# Mutating a minibinder against a metal-dependent hydrolase

A tryptophan, with tyrosines and phenylalanines nearby, marked the largely helical site on this target, a metal-dependent hydrolase from Alphaproteobacteria. All structures and effects on binding described here were computed, not measured.

Target sequence: MEGEPVGIVIRYPRIDFSKVRAHWAPNIAFAQFQNATSIIPAPVEPWLIKVLNIAMERLPAGSEQLREDMAAFIGQESQHYRQHQKFNKVIAAQGYPRLAEFEKKLADDLDAFLKNRSLKFMLAYADGFESLGAVQGGIWFERMDALIEGADPNAVAFWKWHMAEEFEHREVCFQIYHRIYSRGLWGRIWNGYFYRVYGCLYAMVHLRGFMDRMFSYLIEQDKKSMTPAEQAALDRDIKALNNFQLRVFFPQLLKNLLPWYDPGKKPTPPGLFDFLRQFEKSGPAEA

Starting binder: MEDFFDFLFKKLEKILKKLEKVFKDDDDDDEEDFEEFSKGKFDDDDDDDDDDDDKFDDIFSLVFEVFAFLNEVIKVYIEVFE

Backbone model:
Amino acid sequence: MEGEPVGIVIRYPRIDFSKVRAHWAPNIAFAQFQNATSIIPAPVEPWLIKVLNIAMERLPAGSEQLREDMAAFIGQESQHYRQHQKFNKVIAAQGYPRLAEFEKKLADDLDAFLKNRSLKFMLAYADGFESLGAVQGGIWFERMDALIEGADPNAVAFWKWHMAEEFEHREVCFQIYHRIYSRGLWGRIWNGYFYRVYGCLYAMVHLRGFMDRMFSYLIEQDKKSMTPAEQAALDRDIKALNNFQLRVFFPQLLKNLLPWYDPGKKPTPPGLFDFLRQFEKSGPAEA
Amino acid sequence: MEDFFDFLFKKLEKILKKLEKVFKDDDDDDEEDFEEFSKGKFDDDDDDDDDDDDKFDDIFSLVFEVFAFLNEVIKVYIEVFE
Repeated sequence: MEGEPVGIVIRYPRIDFSKVRAHWAPNIAFAQFQNATSIIPAPVEPWLIKVLNIAMERLPAGSEQLREDMAAFIGQESQHYRQHQKFNKVIAAQGYPRLAEFEKKLADDLDAFLKNRSLKFMLAYADGFESLGAVQGGIWFERMDALIEGADPNAVAFWKWHMAEEFEHREVCFQIYHRIYSRGLWGRIWNGYFYRVYGCLYAMVHLRGFMDRMFSYLIEQDKKSMTPAEQAALDRDIKALNNFQLRVFFPQLLKNLLPWYDPGKKPTPPGLFDFLRQFEKSGPAEA
Repeated sequence: MEDFFDFLFKKLEKILKKLEKVFKDDDDDDEEDFEEFSKGKFDDDDDDDDDDDDKFDDIFSLVFEVFAFLNEVIKVYIEVFE
């Protein structure tokens, strides 16, 4: 039996990013896609912590286990965004200074949500974001081998650590949203499905817009120093990456829109919790 | 393949715009509003009557758009992967 932990475990990875290159994988398009992806959690996850703290006040009686899971979730997200901030600085310093502009713009959008949107919207968005992470958790442990073969082991360990923890806490935002808003028959239909789909689609479209702009920026920067042959090779890598996303990632993402979607029913990817154990021996670092 | 992925996301964006119309007005919705709606305690106020009609029409529109999207995704997957 795989040694799954009883609950959500807060871990404190000590991964050295100092020598990680921007082109840390043989498929350069894949590496740059992940570098753009790394910009997103840096502002989203501190925002998630704020949203969950607000939601604590809205939970009904009898939510004691969920409150414990939320505290552990907050602990995990605190480590996630700090590590992404470190990783993002290393990448940006290698000739990609505008990544900080995208990070700030996303942070500004999320601050506007706190000011202008309801808790229901923010929790539906949060569940949509976490549902994207849960899909990534499965893919990183089952379908990523060809893309990570020959990649920098520190970058791979970083991404596997984060994506595995996204799988581990995949139910938290889902449970918060449904505990508060999926009450009664109408609440289960209107809020539990249609509004949840709205939030999920909002997150998908909103974040895809950032990914497209950031990825285009990164590829444009890389092409400035490339020969035509190198550009052609990069274009082939981009096509391979797009095919992977369409054949592997997108179909699983669409399952998040189904009325019977339940992240708790996702099977545990083989070896995921065994991989996480390497990060359970370290304690908190002083800031 | 990039054009195809862009096509799918343009369809998702269209669905999102319809959902935003429906749900932006309901961001503050809670169980109290649902209970009042389910009891049939809508005033004869014209605004209340218009709001109720819009919500039911919006529900049917949402169902239609979701099925239309699924149909388009299936067609696209057949063309690309068959």

The binder had 82 residues, and every residue named below with a higher number is the target's. Along the binder's first helix, F23 lay against that tryptophan, W190, while L16 met Y198, L201, Y202 and V205, and D27 paired with R117. F5, F9 and the third helix's Y77 gathered around F250. This design was the first template, the best design so far, from which each mutant was made.

## E2I, F34M, Y77S and F81P

For this mutant, the predicted strength of binding shrank, and the template stayed. In the third helix, S77 gave up tyrosine's hydrogen bond to the L246 backbone and its packing with F250 and P251, while P81 only grazed R247. The pose shifted. Lost aromatic surface and a helix-disrupting proline may both have contributed.

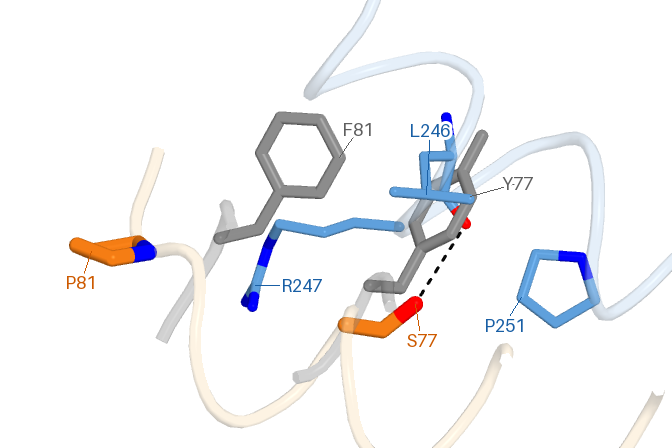
Y77S and F81P near L246, R247 and P251, with the old binder laid onto the new pose (old side chains gray, new orange, target residues blue). These views use one predicted model apiece and draw its polar contacts as dashes; the text counts only contacts that most of the models share.

## F5Y, F9W, I59T and F67Y

Introducing these mutations gave tighter predicted binding, and the mutant became the template. W9 kept R208 and F250 and also reached M204 and L253. Y5 and T59 retained their predecessors' partners, and Y67 brushed Y193. The broader indole may have helped in this pose, although no mutation was tested alone.

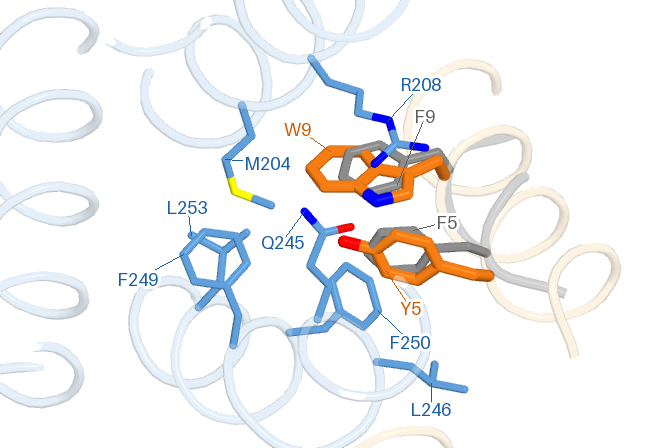
F5Y and F9W beside M204, R208, L246, F250 and L253.

## F4W, E13D, L16D and D27N

Modelled binding seemed far weaker than for the template, and the mutant was dropped. In a different pose, D16 traded leucine's contacts with L201, Y202 and V205 for a salt bridge to R117, and N27 lost aspartate's links to R117, S118 and Y195. A carboxylate was probably ill suited to the nonpolar patch that L16 had covered.

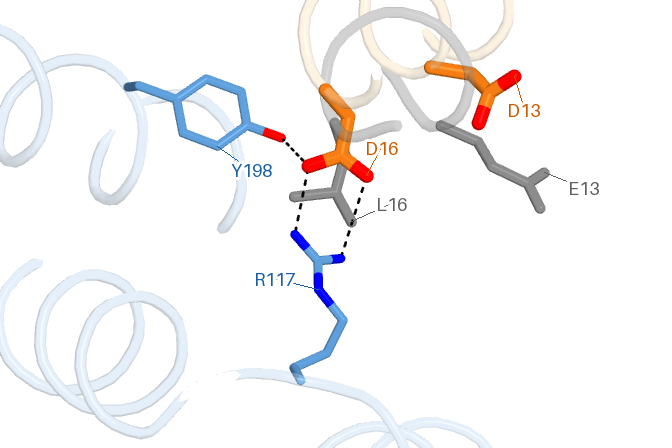
L16D and E13D with R117 and Y198, the old binder laid onto the new pose.

## D6N, W9Q, L19A and D26H

Once these mutations were introduced, the computed interaction weakened sharply, so none was kept. The salt bridges from D6 to R208 and from D26 to K120 disappeared, and Q9 lacked tryptophan's contacts with M204, F250 and L253. A19 rested on Y198. The pose shifted, taking Y5 and L12 off F250 and obscuring any single cause.

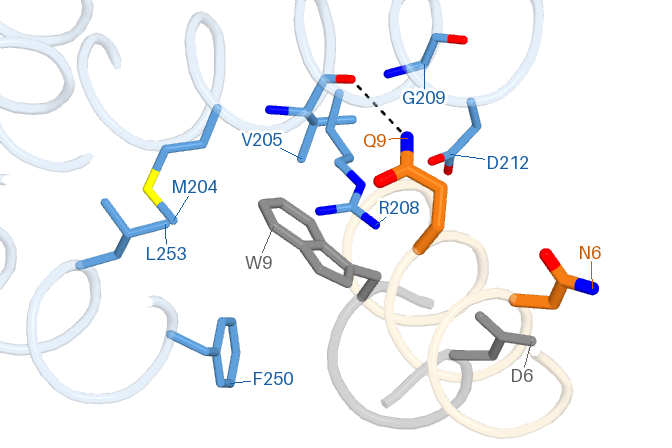
W9Q and D6N near M204, V205, R208 and F250.

## Y5K, W9Y, L12D and F23E

Next to the template, which was retained, this mutant was predicted to bind far worse. It could not be placed reliably, so its contacts were unknown. Y5 and L12 had lain against F250, and F23 among W190, F194, Y195 and Y198. Burying charges at those positions was presumably costly.

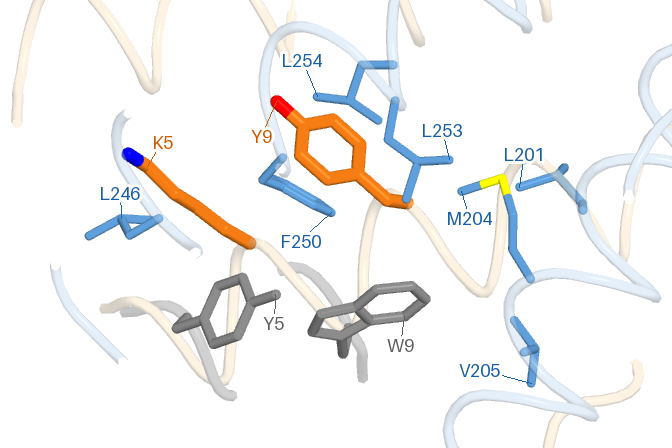
W9Y and Y5K near M204, L246 and F250, with the mutant laid onto the earlier design's pose.

## Y5E, W9D, E20W and L70I

Predicted binding fell steeply for this mutant, and it was discarded. No dependable pose emerged to explain the drop. Both aromatics beside R208 and F250 had become acids, W20 could not reproduce glutamate's salt bridge to R117, and the leucine touching L257 had changed shape.

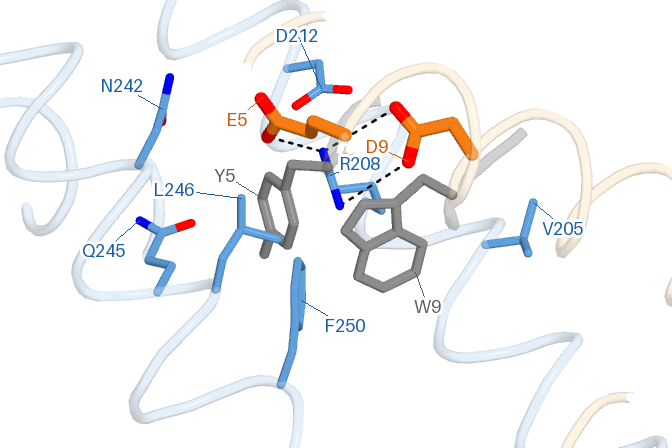
Y5E and W9D with R208, Q245, L246 and F250.

## L8Q, I15M, D26Y and F34M

With these mutations in place, predicted binding held steady, and the template was unchanged. Q8 still touched F250, and M34 kept W190 but left W186. Y26 lost the salt bridge to K120, instead making a backbone hydrogen bond to it and leaning on W190. Gains and losses may have cancelled.

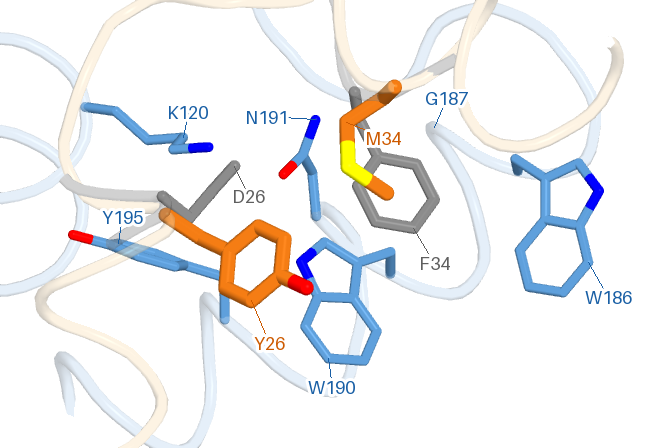
D26Y and F34M near K120, W186 and W190.

## E2K, L12F, L16F and F81I

Computed binding strength appeared much lower than for the template, which remained. F12 added M204 and L254, and F16 kept all of leucine's partners, but I81 scarcely reached R247. Elsewhere, E20 left Y202 and F34 left W186. The bulkier rings may have disturbed the seating of the first helix, though the contacts did not fully explain the loss.

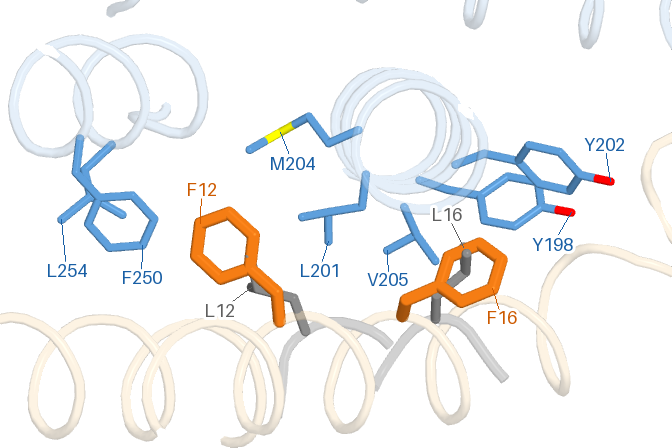
L16F and L12F against Y198, L201, Y202, V205 and F250.

## M1Q, F23L, S38I and V63Q

After these mutations, the predicted interaction weakened, and they were not carried forward. L23 touched the same aromatic cluster as F23, and Q63 stayed on F194, while L70 lost L257. A smaller side chain at 23 and a polar one at 63 may have matched the target's rings less well.

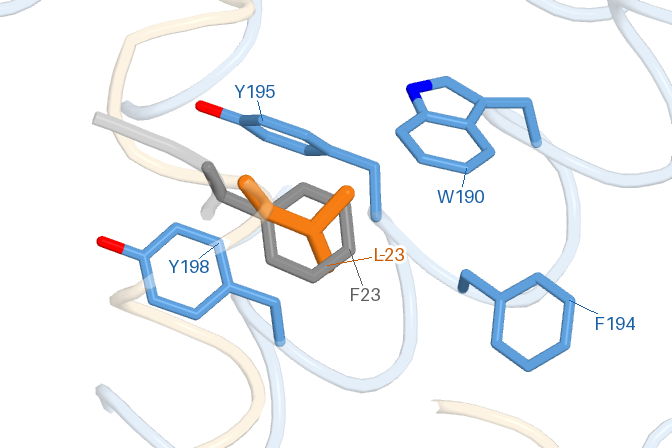
F23L among W190, F194, Y195 and Y198.

## E2D, L12M, D26E and Y77I

Compared with the template, this mutant was expected to bind about equally well and did not replace it. Flexible M12 kept L201 and F250 and added M204, and E26 preserved the K120 salt bridge. I77 lost the hydrogen bond to L246 but found K255 and L258, which may have compensated.

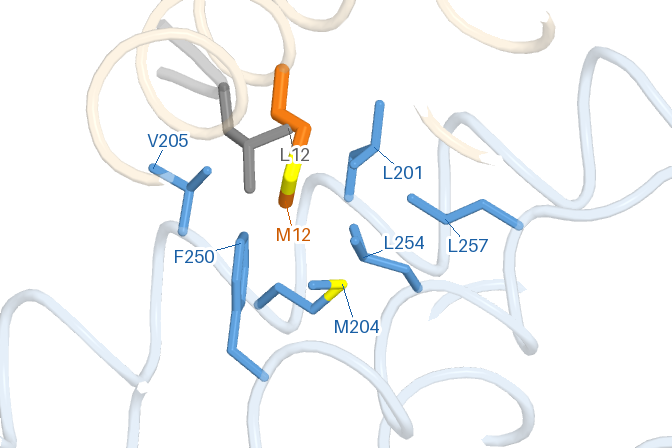
L12M beside L201, M204 and F250.

## M1W, Y5H, E20H and V73I

For this mutant, predicted binding persisted at about the same strength, and the template stood. H5 kept a ring against L246 and F250, and W1 settled on L246. H20 lost the R117 salt bridge but hydrogen-bonded to Y198. I73 left L254, perhaps offset by new third-helix contacts with Y193, K255 and L257.

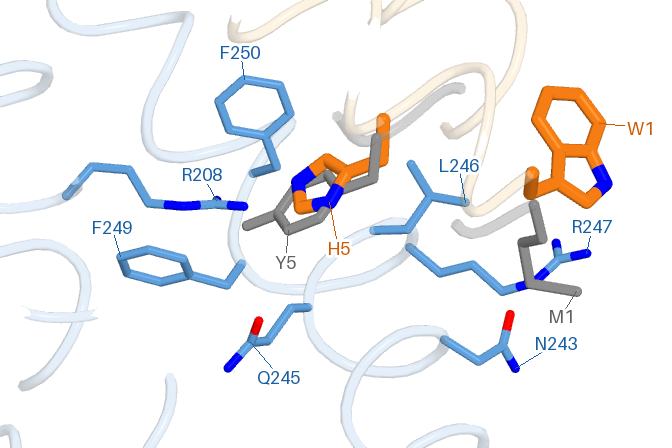
Y5H and M1W near R208, N243, L246 and F250.

## E2L, W9E, E13F and T59L

Introducing this set tightened predicted binding, making the mutant the new template. L2, E9 and F13 made no lasting target contact, so tryptophan's packing at position 9 proved dispensable. L59 lay against W186 and F194, whereas threonine had touched W190. As the pose shifted, F4 gained F250, and Y5 left it and hydrogen-bonded to the N242 backbone. Leucine's fit among the aromatics, the new pose or both could have been responsible.

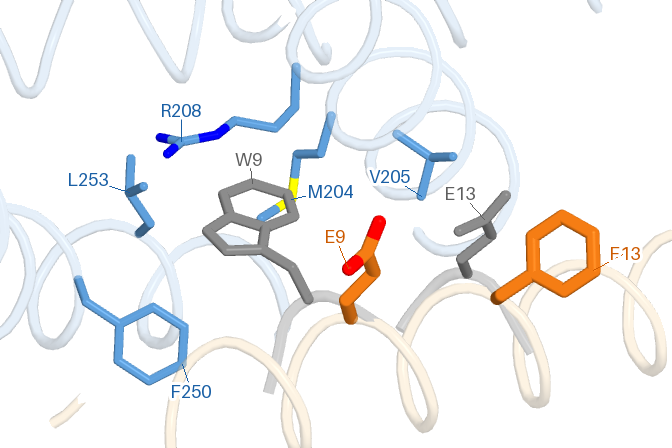
W9E and E13F with M204, V205, R208, F250 and L253.

## F4I, F34L, F37I and S38E

Modelled binding strength looked far lower than for the template, and the mutant was set aside. I4 kept L246 but lost F250. The three second-helix positions had made no stable target contact, yet D58 and L62 came off W190. The missing ring at position 4 or altered packing within the binder may have mattered.

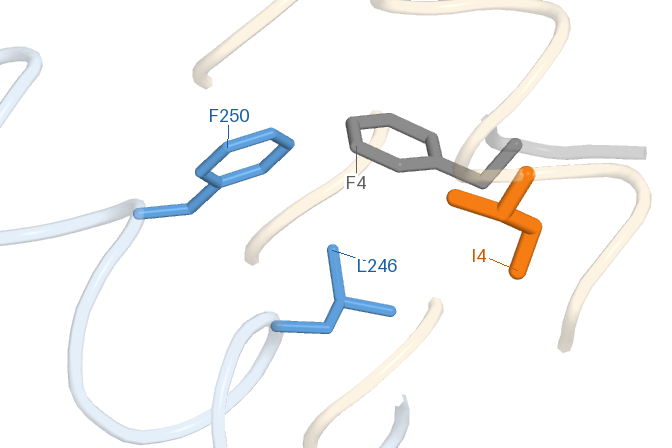
F4I beside L246 and F250.

## L19I, E20Q, E35Q and L70I

Once these mutations were made, the predicted interaction weakened greatly, leaving the template in place. L19 and E20 had rested on Y198, and L70 on L257, but the mutant's pose was too uncertain to interpret. Beta-branched isoleucine favors helices less than leucine does, which was one possible cause.

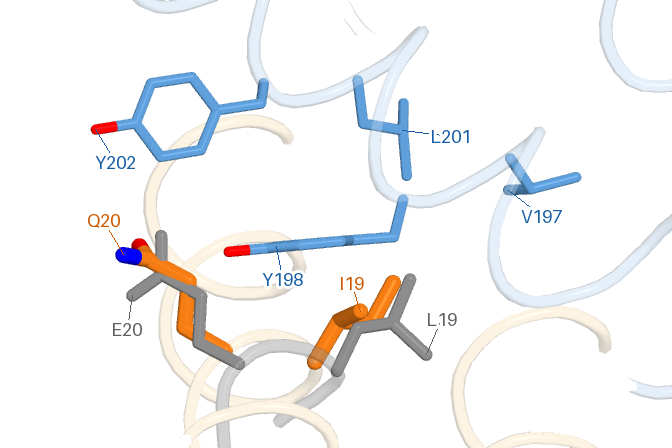
L19I and E20Q with V197, Y198, L201 and Y202.

## L8R, L12F, L19V and L59W

Relative to the template, this mutant was computed to bind far worse and was not adopted. It had no trustworthy pose. L8 had touched F250, L19 had touched Y198, and L59 had met W186 and F194, so added charge, branching or bulk could each have interfered.

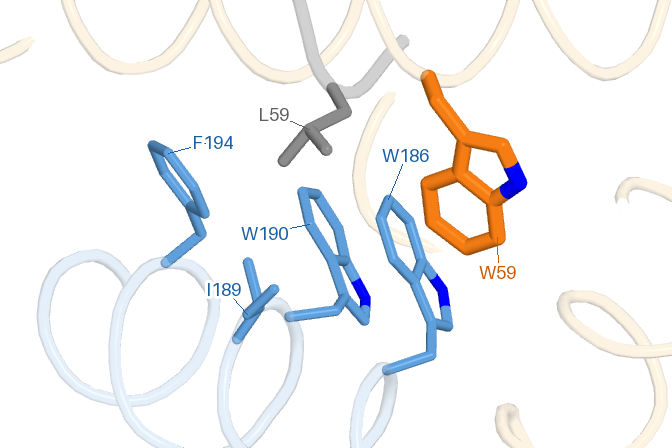
L59W with W186, I189, W190 and F194.

## The final design and the target's preferences

The best design was the E2L, W9E, E13F and T59L mutant, which was predicted to bind far better than the starting binder. Its net mutations were E2L, F5Y, F9E, E13F, I59L and F67Y.

Final binder: MLDFYDFLEKKLFKILKKLEKVFKDDDDDDEEDFEEFSKGKFDDDDDDDDDDDDKFDDLFSLVFEVYAFLNEVIKVYIEVFE

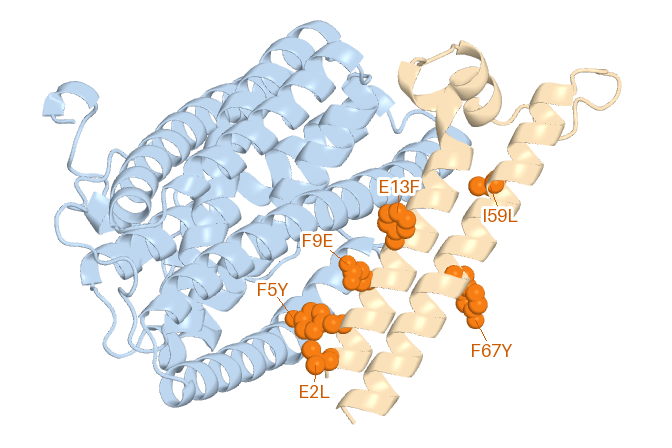
The final complex, with the target pale blue, the binder pale orange and side chains that differ from the start as orange spheres.

Because mutations came in groups, the preferences at single positions remained inferences. The predictions favored nonpolar coverage of two target patches. On the patch from W186 to V205, they favored an aromatic F23 and leucines at 16, 19 and 59, supported by L62, V63 and V66. Around L246 and F250, they favored rings at 4, 5 and 81, with L70 against nearby L257. At the polar edge, an acidic D27 linked R117, S118 and Y195.

Positions 9, 26 and 77 accepted quite different side chains in some combinations. The predictions argued against charge at 5, 12, 16 or 23, phenylalanine at 12 or 16, and replacing F4, L19 or L70, even with isoleucine.